The target is uL23, a protein of the large ribosomal subunit.

Target sequence: MIREERLLKVLRAPHVSEKASTAMEKSNTIVLKVAKDATKAEIKAAVQKLFEVEVEVVNTLVVKGKVKRHGQRIGRRSDWKKAYVTLKEGQNLDFVGGAE

Starting binder sequence: HKMSKKEREEWKRQLKLQVLLGDRVFDLYNKARRLYEAGDPALEEEYENTLAHYEFKAMILEQHMARNNISAALIERKVAKRQKRKRRKRELQQ

A model of the two together, with the target as the first chain:
Amino acid sequence: MIREERLLKVLRAPHVSEKASTAMEKSNTIVLKVAKDATKAEIKAAVQKLFEVEVEVVNTLVVKGKVKRHGQRIGRRSDWKKAYVTLKEGQNLDFVGGAE
Amino acid sequence: HKMSKKEREEWKRQLKLQVLLGDRVFDLYNKARRLYEAGDPALEEEYENTLAHYEFKAMILEQHMARNNISAALIERKVAKRQKRKRRKRELQQ
Repeated sequence: MIREERLLKVLRAPHVSEKASTAMEKSNTIVLKVAKDATKAEIKAAVQKLFEVEVEVVNTLVVKGKVKRHGQRIGRRSDWKKAYVTLKEGQNLDFVGGAE
Repeated sequence: HKMSKKEREEWKRQLKLQVLLGDRVFDLYNKARRLYEAGDPALEEEYENTLAHYEFKAMILEQHMARNNISAALIERKVAKRQKRKRRKRELQQ
């Protein structure tokens, strides 16, 4: 049993990129930053509870932090976990994609 | 307001979730504020991540309140009570 307090900590932010926008439009898939220790089951439960949608599948990977070289500052970002969350057909993501 | 018994029970469940979410939003706001005030360049990424996390949770809470007809004032009062208990608990540990 996954506690509600844990579910509130799992989802950290939406991940915004051209690939994320394409995944949303083509495959009804949202892309999120999640806690590094989050499991697929925890992510599925959190998305279903917080966004009130049905989730078909969750895929995760850990992204290595990259050196940023454009501009005058150089730094290395922390590693983070990315989640691809595919919603069941008929679900919409308008409140995640900016729509109400 | 006039709700059926089932609707009242669902409203209470949603209220509990939203209060817990609001309590988390308050903690994130204060963490972001403390990171900003520290002004430590080593903490810049943590500040940015905390601020993004706060904004995401705040957006979710606002959508939940609108969907479930739960007033912001009610959530704020309940969160304030929880935060006051947390402060008293920390003070007793001194």

The site on the target includes Leu8, Lys9, Lys49, Leu50 and Phe51 in helices, Arg12 to Pro14 in a strand, and Leu11, Glu52, Arg77, Ser78 and Phe95 in loops. The binder meets it with its first and second helices. Each round makes one substitution in the binder and compares the result with the best design so far. All structures and effects come from computed models and their interface scores, not from experiments.

## Round 1: E45M

What happens when E45M puts methionine into the binder's second helix?

The predicted loss is large. Glu45 rests against target Arg77 and Ser78 and hydrogen bonds to the serine's backbone and side chain, whereas the methionine variant cannot be placed reliably. A neutral, greasy side chain is probably a poor stand-in for a carboxylate at this polar loop.

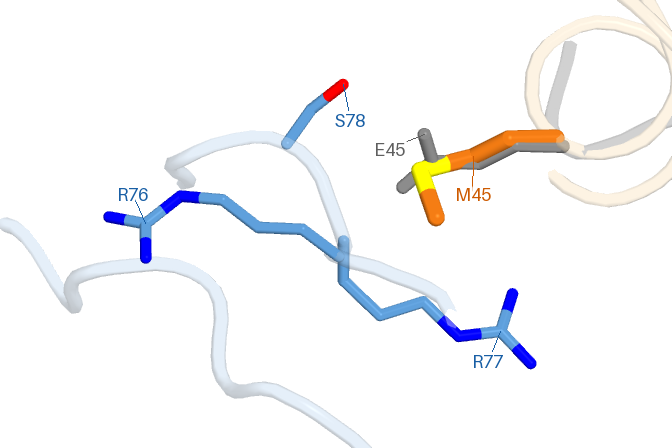
E45M is shown near target Arg76, Arg77 and Ser78, laid onto the earlier design's pose, with the old side chain gray, the new one orange and target residues blue. Each close-up shows one of several predicted models, with close polar atoms joined by dashes; the text counts only contacts that most of the models share.

## Round 2: I60F

How does I60F, further along the same helix, fare?

It is far inferior by the score. Ile60 packs against target Phe51, and with phenylalanine the model finds no dependable arrangement of the complex. Both side chains are hydrophobic, so the ring's size or shape is the likely problem.

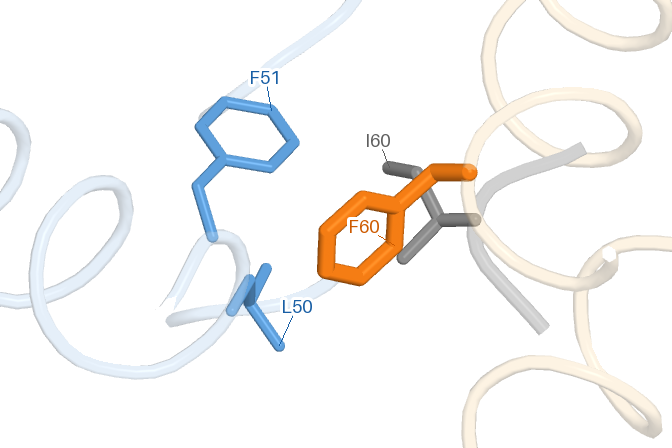
I60F is shown with target Leu50 and Phe51.

## Round 3: E45Q

What follows when E45Q turns the acid into an amide?

The modelled interaction gets weaker. Glu45's hydrogen bonds to target Ser78 give way to an uncertain placement. Glutamine has nearly the same shape, which suggests that negative charge matters beside target Arg77.

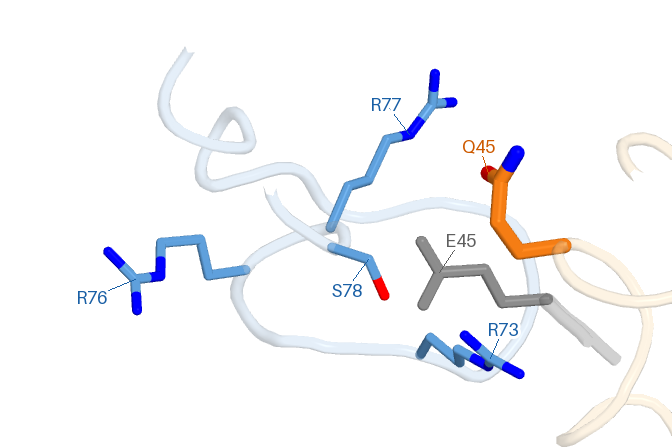
E45Q is shown with target Arg73, Arg76, Arg77 and Ser78.

## Round 4: F56L

What is the effect of F56L, midway along the second helix?

It is expected to hurt badly. Phe56 lies against target Leu11, Arg12, Ala13, Pro14 and Phe51, while the leucine variant has no trustworthy pose. Leucine presumably cannot cover this patch as a broad aromatic ring does.

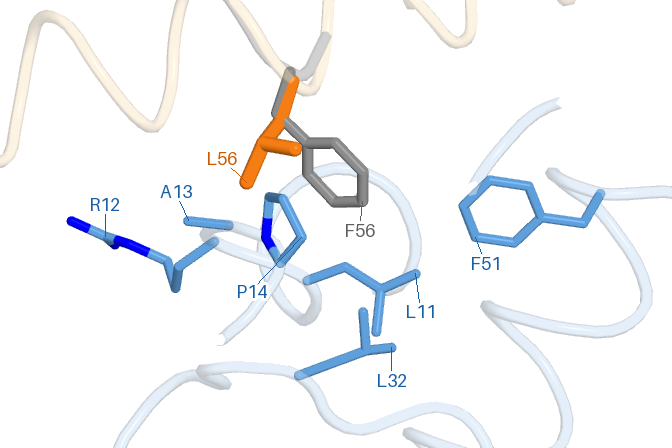
F56L is laid onto the earlier design's pose, among target Leu11, Arg12, Ala13, Pro14, Leu32 and Phe51.

## Round 5: R67H

Does R67H, later in that helix, change the prediction?

Hardly: it is predicted to be harmless, and Arg67 stays. Arginine packs against target Glu52 and forms a salt bridge with it. Histidine hydrogen bonds to the same residue, apparently an adequate replacement.

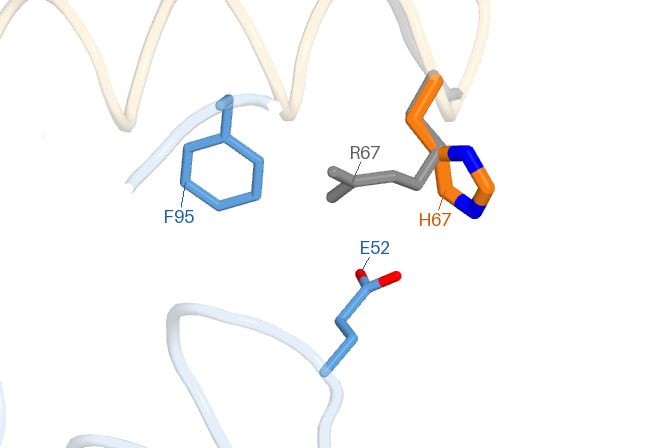
R67H is shown with target Glu52 and Phe95.

## Round 6: H64L

What comes of H64L, which places leucine one turn before binder Arg67?

This is a predicted gain, and the variant becomes the best design so far. His64 hydrogen bonds to the backbone of target Leu50 and touches Glu52; leucine gives up that bond and packs against both. Elsewhere, binder Leu17 reaches target Leu50, binder Arg67 hydrogen bonds to the backbone of target Phe51, and binder Asn68 to target Glu52. Nonpolar packing may seat the helix better.

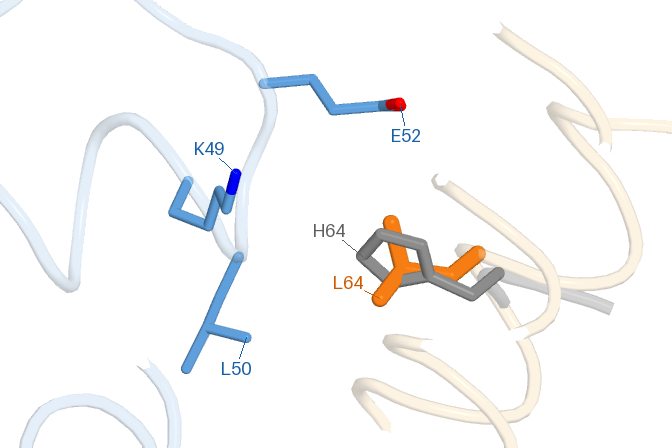
H64L is shown with target Lys49, Leu50 and Glu52.

## Round 7: K57W

With Leu64 in place, what does K57W do in the middle of the helix?

The modelled interaction gets much weaker. Lys57 donates hydrogen bonds to the backbone of target Leu8 and Leu11, and no convincing complex emerges with tryptophan. A rigid, bulky ring probably cannot reach the carbonyls that a slender lysine can.

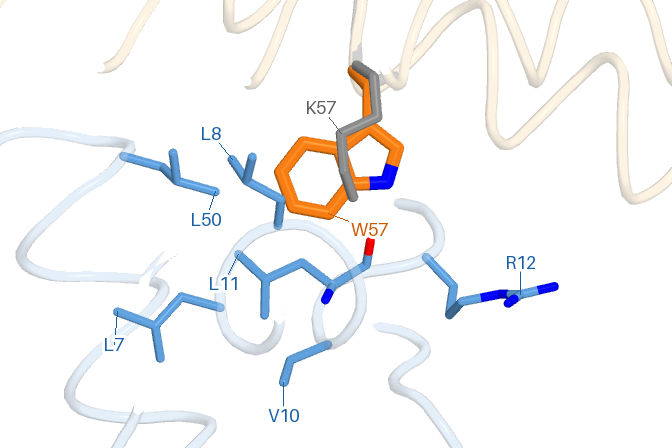
K57W is laid onto the earlier design's pose, near target Leu7, Leu8, Val10, Leu11, Arg12 and Leu50.

## Round 8: P41E

How does the design respond to P41E, early in the second helix?

It is about level by the score, so Pro41 remains. Neither proline nor glutamate keeps a steady contact with the target. Binder Arg24 gains packing against target Lys9, and binder Phe56 against target Phe95, without evident benefit.

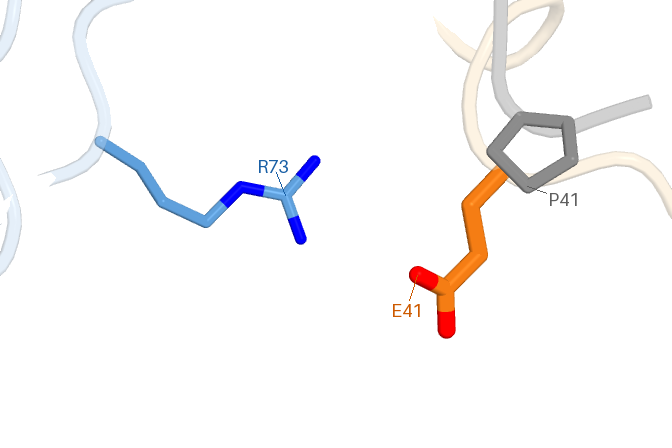
P41E is shown with target Arg73.

## Round 9: E45R

What if E45R reverses the charge at binder position 45?

A large loss is predicted. Glutamate contacts target Arg77 and hydrogen bonds to Ser78, but arginine leaves the binder's position unresolved. Repulsion from Arg77 and the loss of a hydrogen bond acceptor are plausible causes.

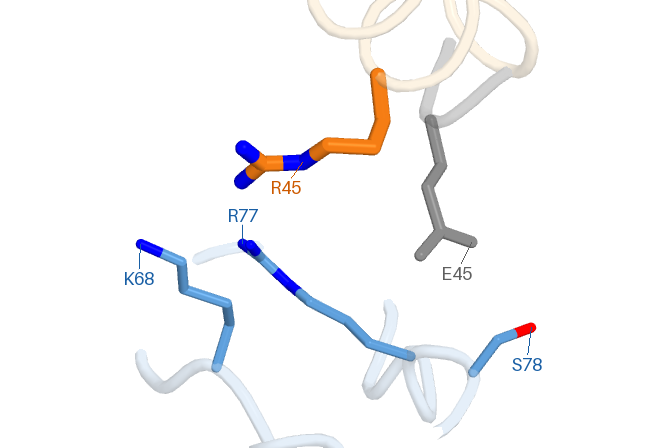
E45R is shown with target Lys68, Arg77 and Ser78.

## Round 10: I60L

What results from I60L, which moves a branch in the side chain?

It is expected to hurt. Ile60 now sits against target Leu50 and Phe51, whereas leucine touches Phe51 and Phe95. Binder Glu48 also loses its salt bridge to target Arg77, although binder Arg24 gains contact with target Lys9. Together with I60F, this suggests that shape matters here as well as hydrophobicity.

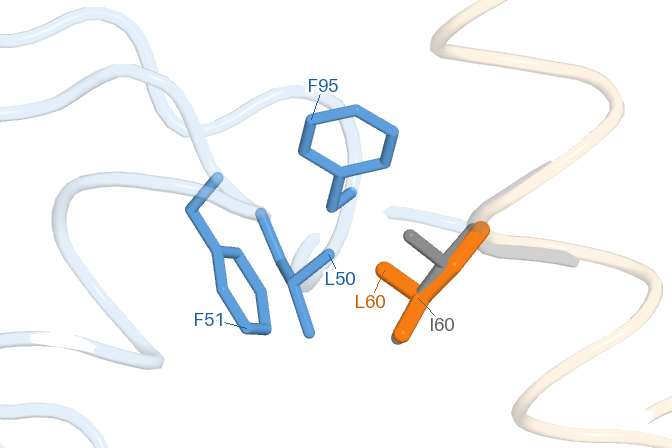
I60L is shown with target Leu50, Phe51 and Phe95.

## Round 11: N68H

How does N68H, one turn beyond binder Leu64, turn out?

The modelled interaction gets much stronger, making this the best design so far. Asn68 hydrogen bonds to target Glu52; histidine keeps that bond and also packs against the glutamate. The ring seems to add contact surface while still supplying a donor for the carboxylate.

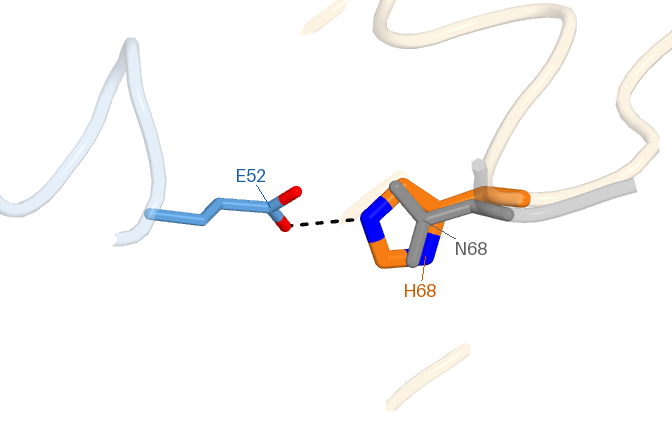
N68H is shown with target Glu52.

## Round 12: R67I

Next to the new His68, what does R67I bring?

It is inferior by the score. Arginine's salt bridge to target Glu52 disappears, and isoleucine only grazes that residue. Since histidine is tolerated here, the position appears to need a polar partner for Glu52, though not necessarily a charged one.

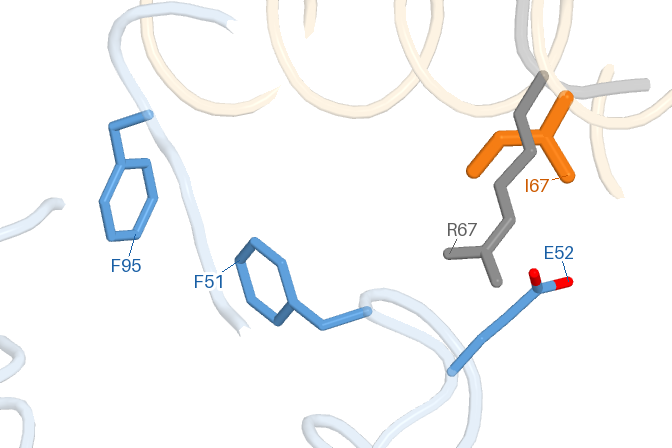
R67I is shown with target Phe51, Glu52 and Phe95.

## Round 13: E45N

Where does E45N, with its shorter amide, leave the design?

It is predicted to be harmful. Glu45 packs against target Arg77 and hydrogen bonds to the Ser78 backbone, while asparagine merely brushes Arg77. Binder Leu17 also loses contact with target Leu50. Asparagine likely lacks both the reach and the charge for this loop.

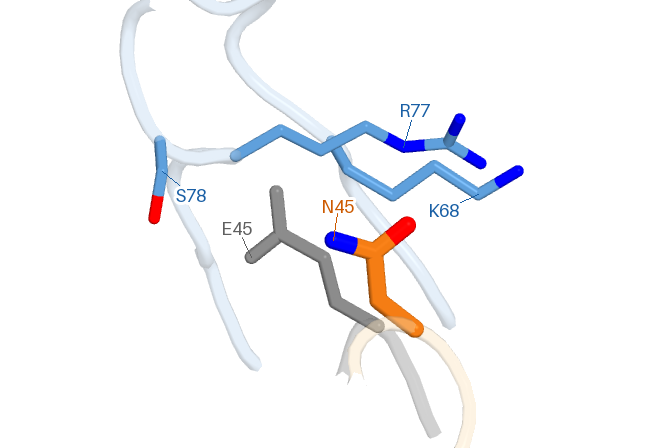
E45N is shown with target Lys68, Arg77 and Ser78.

## Round 14: H53W

What does H53W do, one turn before binder Phe56?

It is expected to hurt a great deal. His53 hydrogen bonds to the backbone of target Leu11 and lies against Arg12; with tryptophan, the model cannot settle on a pose. There may be too little room for the larger ring.

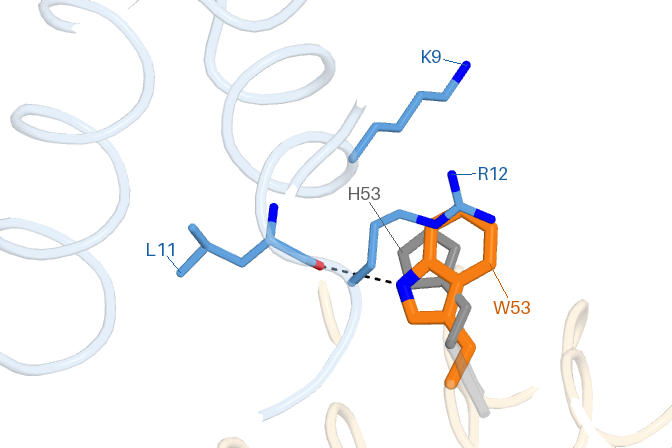
H53W is shown with target Lys9, Leu11 and Arg12.

## Round 15: H53N

What does H53N do at the same position?

It is expected to help, and it joins the best design so far. Asparagine stays against target Arg12 but lacks histidine's hydrogen bond to Leu11. Binder Glu45 gains packing against target Ser78, while binder Leu17 and Arg24 lose contact with target Leu50 and Leu8, respectively. A smaller side chain may fit more easily, but the contacts do not clearly explain the gain.

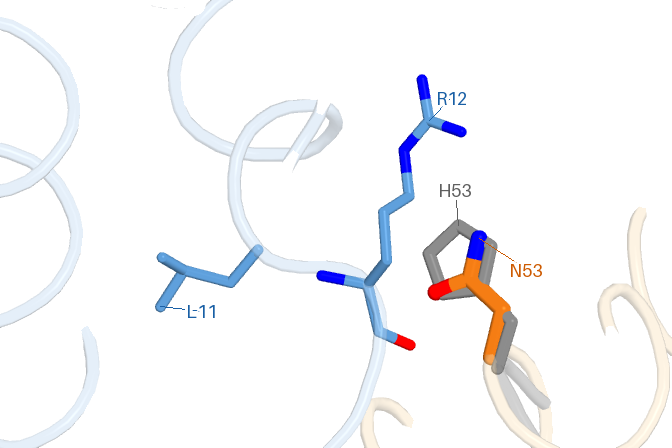
H53N is shown with target Leu11 and Arg12.

## Round 16: E44N

What happens when E44N removes the charge next to binder Glu45?

The modelled interaction is essentially unchanged, and Glu44 is kept. Glutamate only skims target His70 and asparagine makes no lasting contact, so this position seems peripheral.

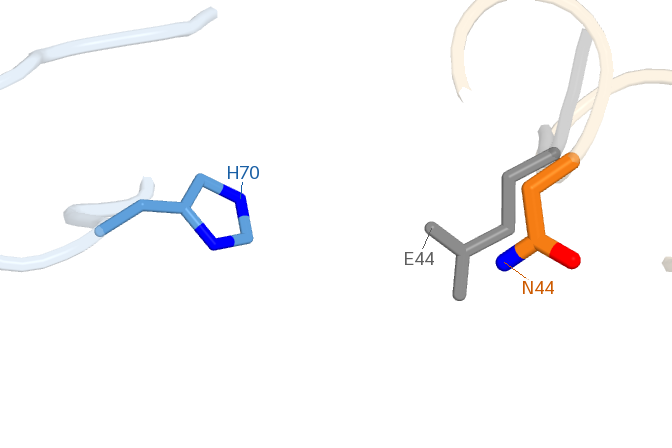
E44N is shown with target His70.

## The best design and what the target favors

The best design overall carries H53N/H64L/N68H. It is far superior to the start by the score, and its interface is predicted with confidence.

Final binder sequence: HKMSKKEREEWKRQLKLQVLLGDRVFDLYNKARRLYEAGDPALEEEYENTLANYEFKAMILEQLMARHNISAALIERKVAKRQKRKRRKRELQQ

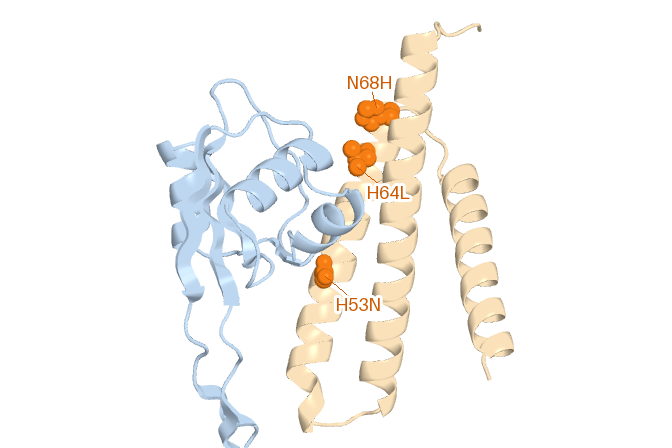
The whole final complex is shown with the target pale blue, the binder pale orange and the H53N/H64L/N68H side chains as orange spheres.

The predictions favor a binder whose second helix carries most of the interface, with a hydrophobic center and polar groups on either side. In the center, they prefer aromatic Phe56 on the target patch formed by Leu11 to Pro14 and Phe51, beta-branched Ile60 against target Leu50 and Phe51, and nonpolar Leu64 a turn further on. Alongside, they favor Lys57 for hydrogen bonds to the target backbone and a compact asparagine at 53 against target Arg12.

On one side, Glu45 outperforms every alternative tried at the target's Arg77 and Ser78 loop. On the other, target Glu52 is best matched by hydrogen bond donors: arginine or histidine at binder position 67 and histidine at 68. Binder positions 41 and 44 appear indifferent to the substitutions tried. The predictions argue against removing or reversing the charge at 45, putting large rings at 53, 57 or 60, using leucine at 56 or 60, and placing a nonpolar side chain such as isoleucine at 67.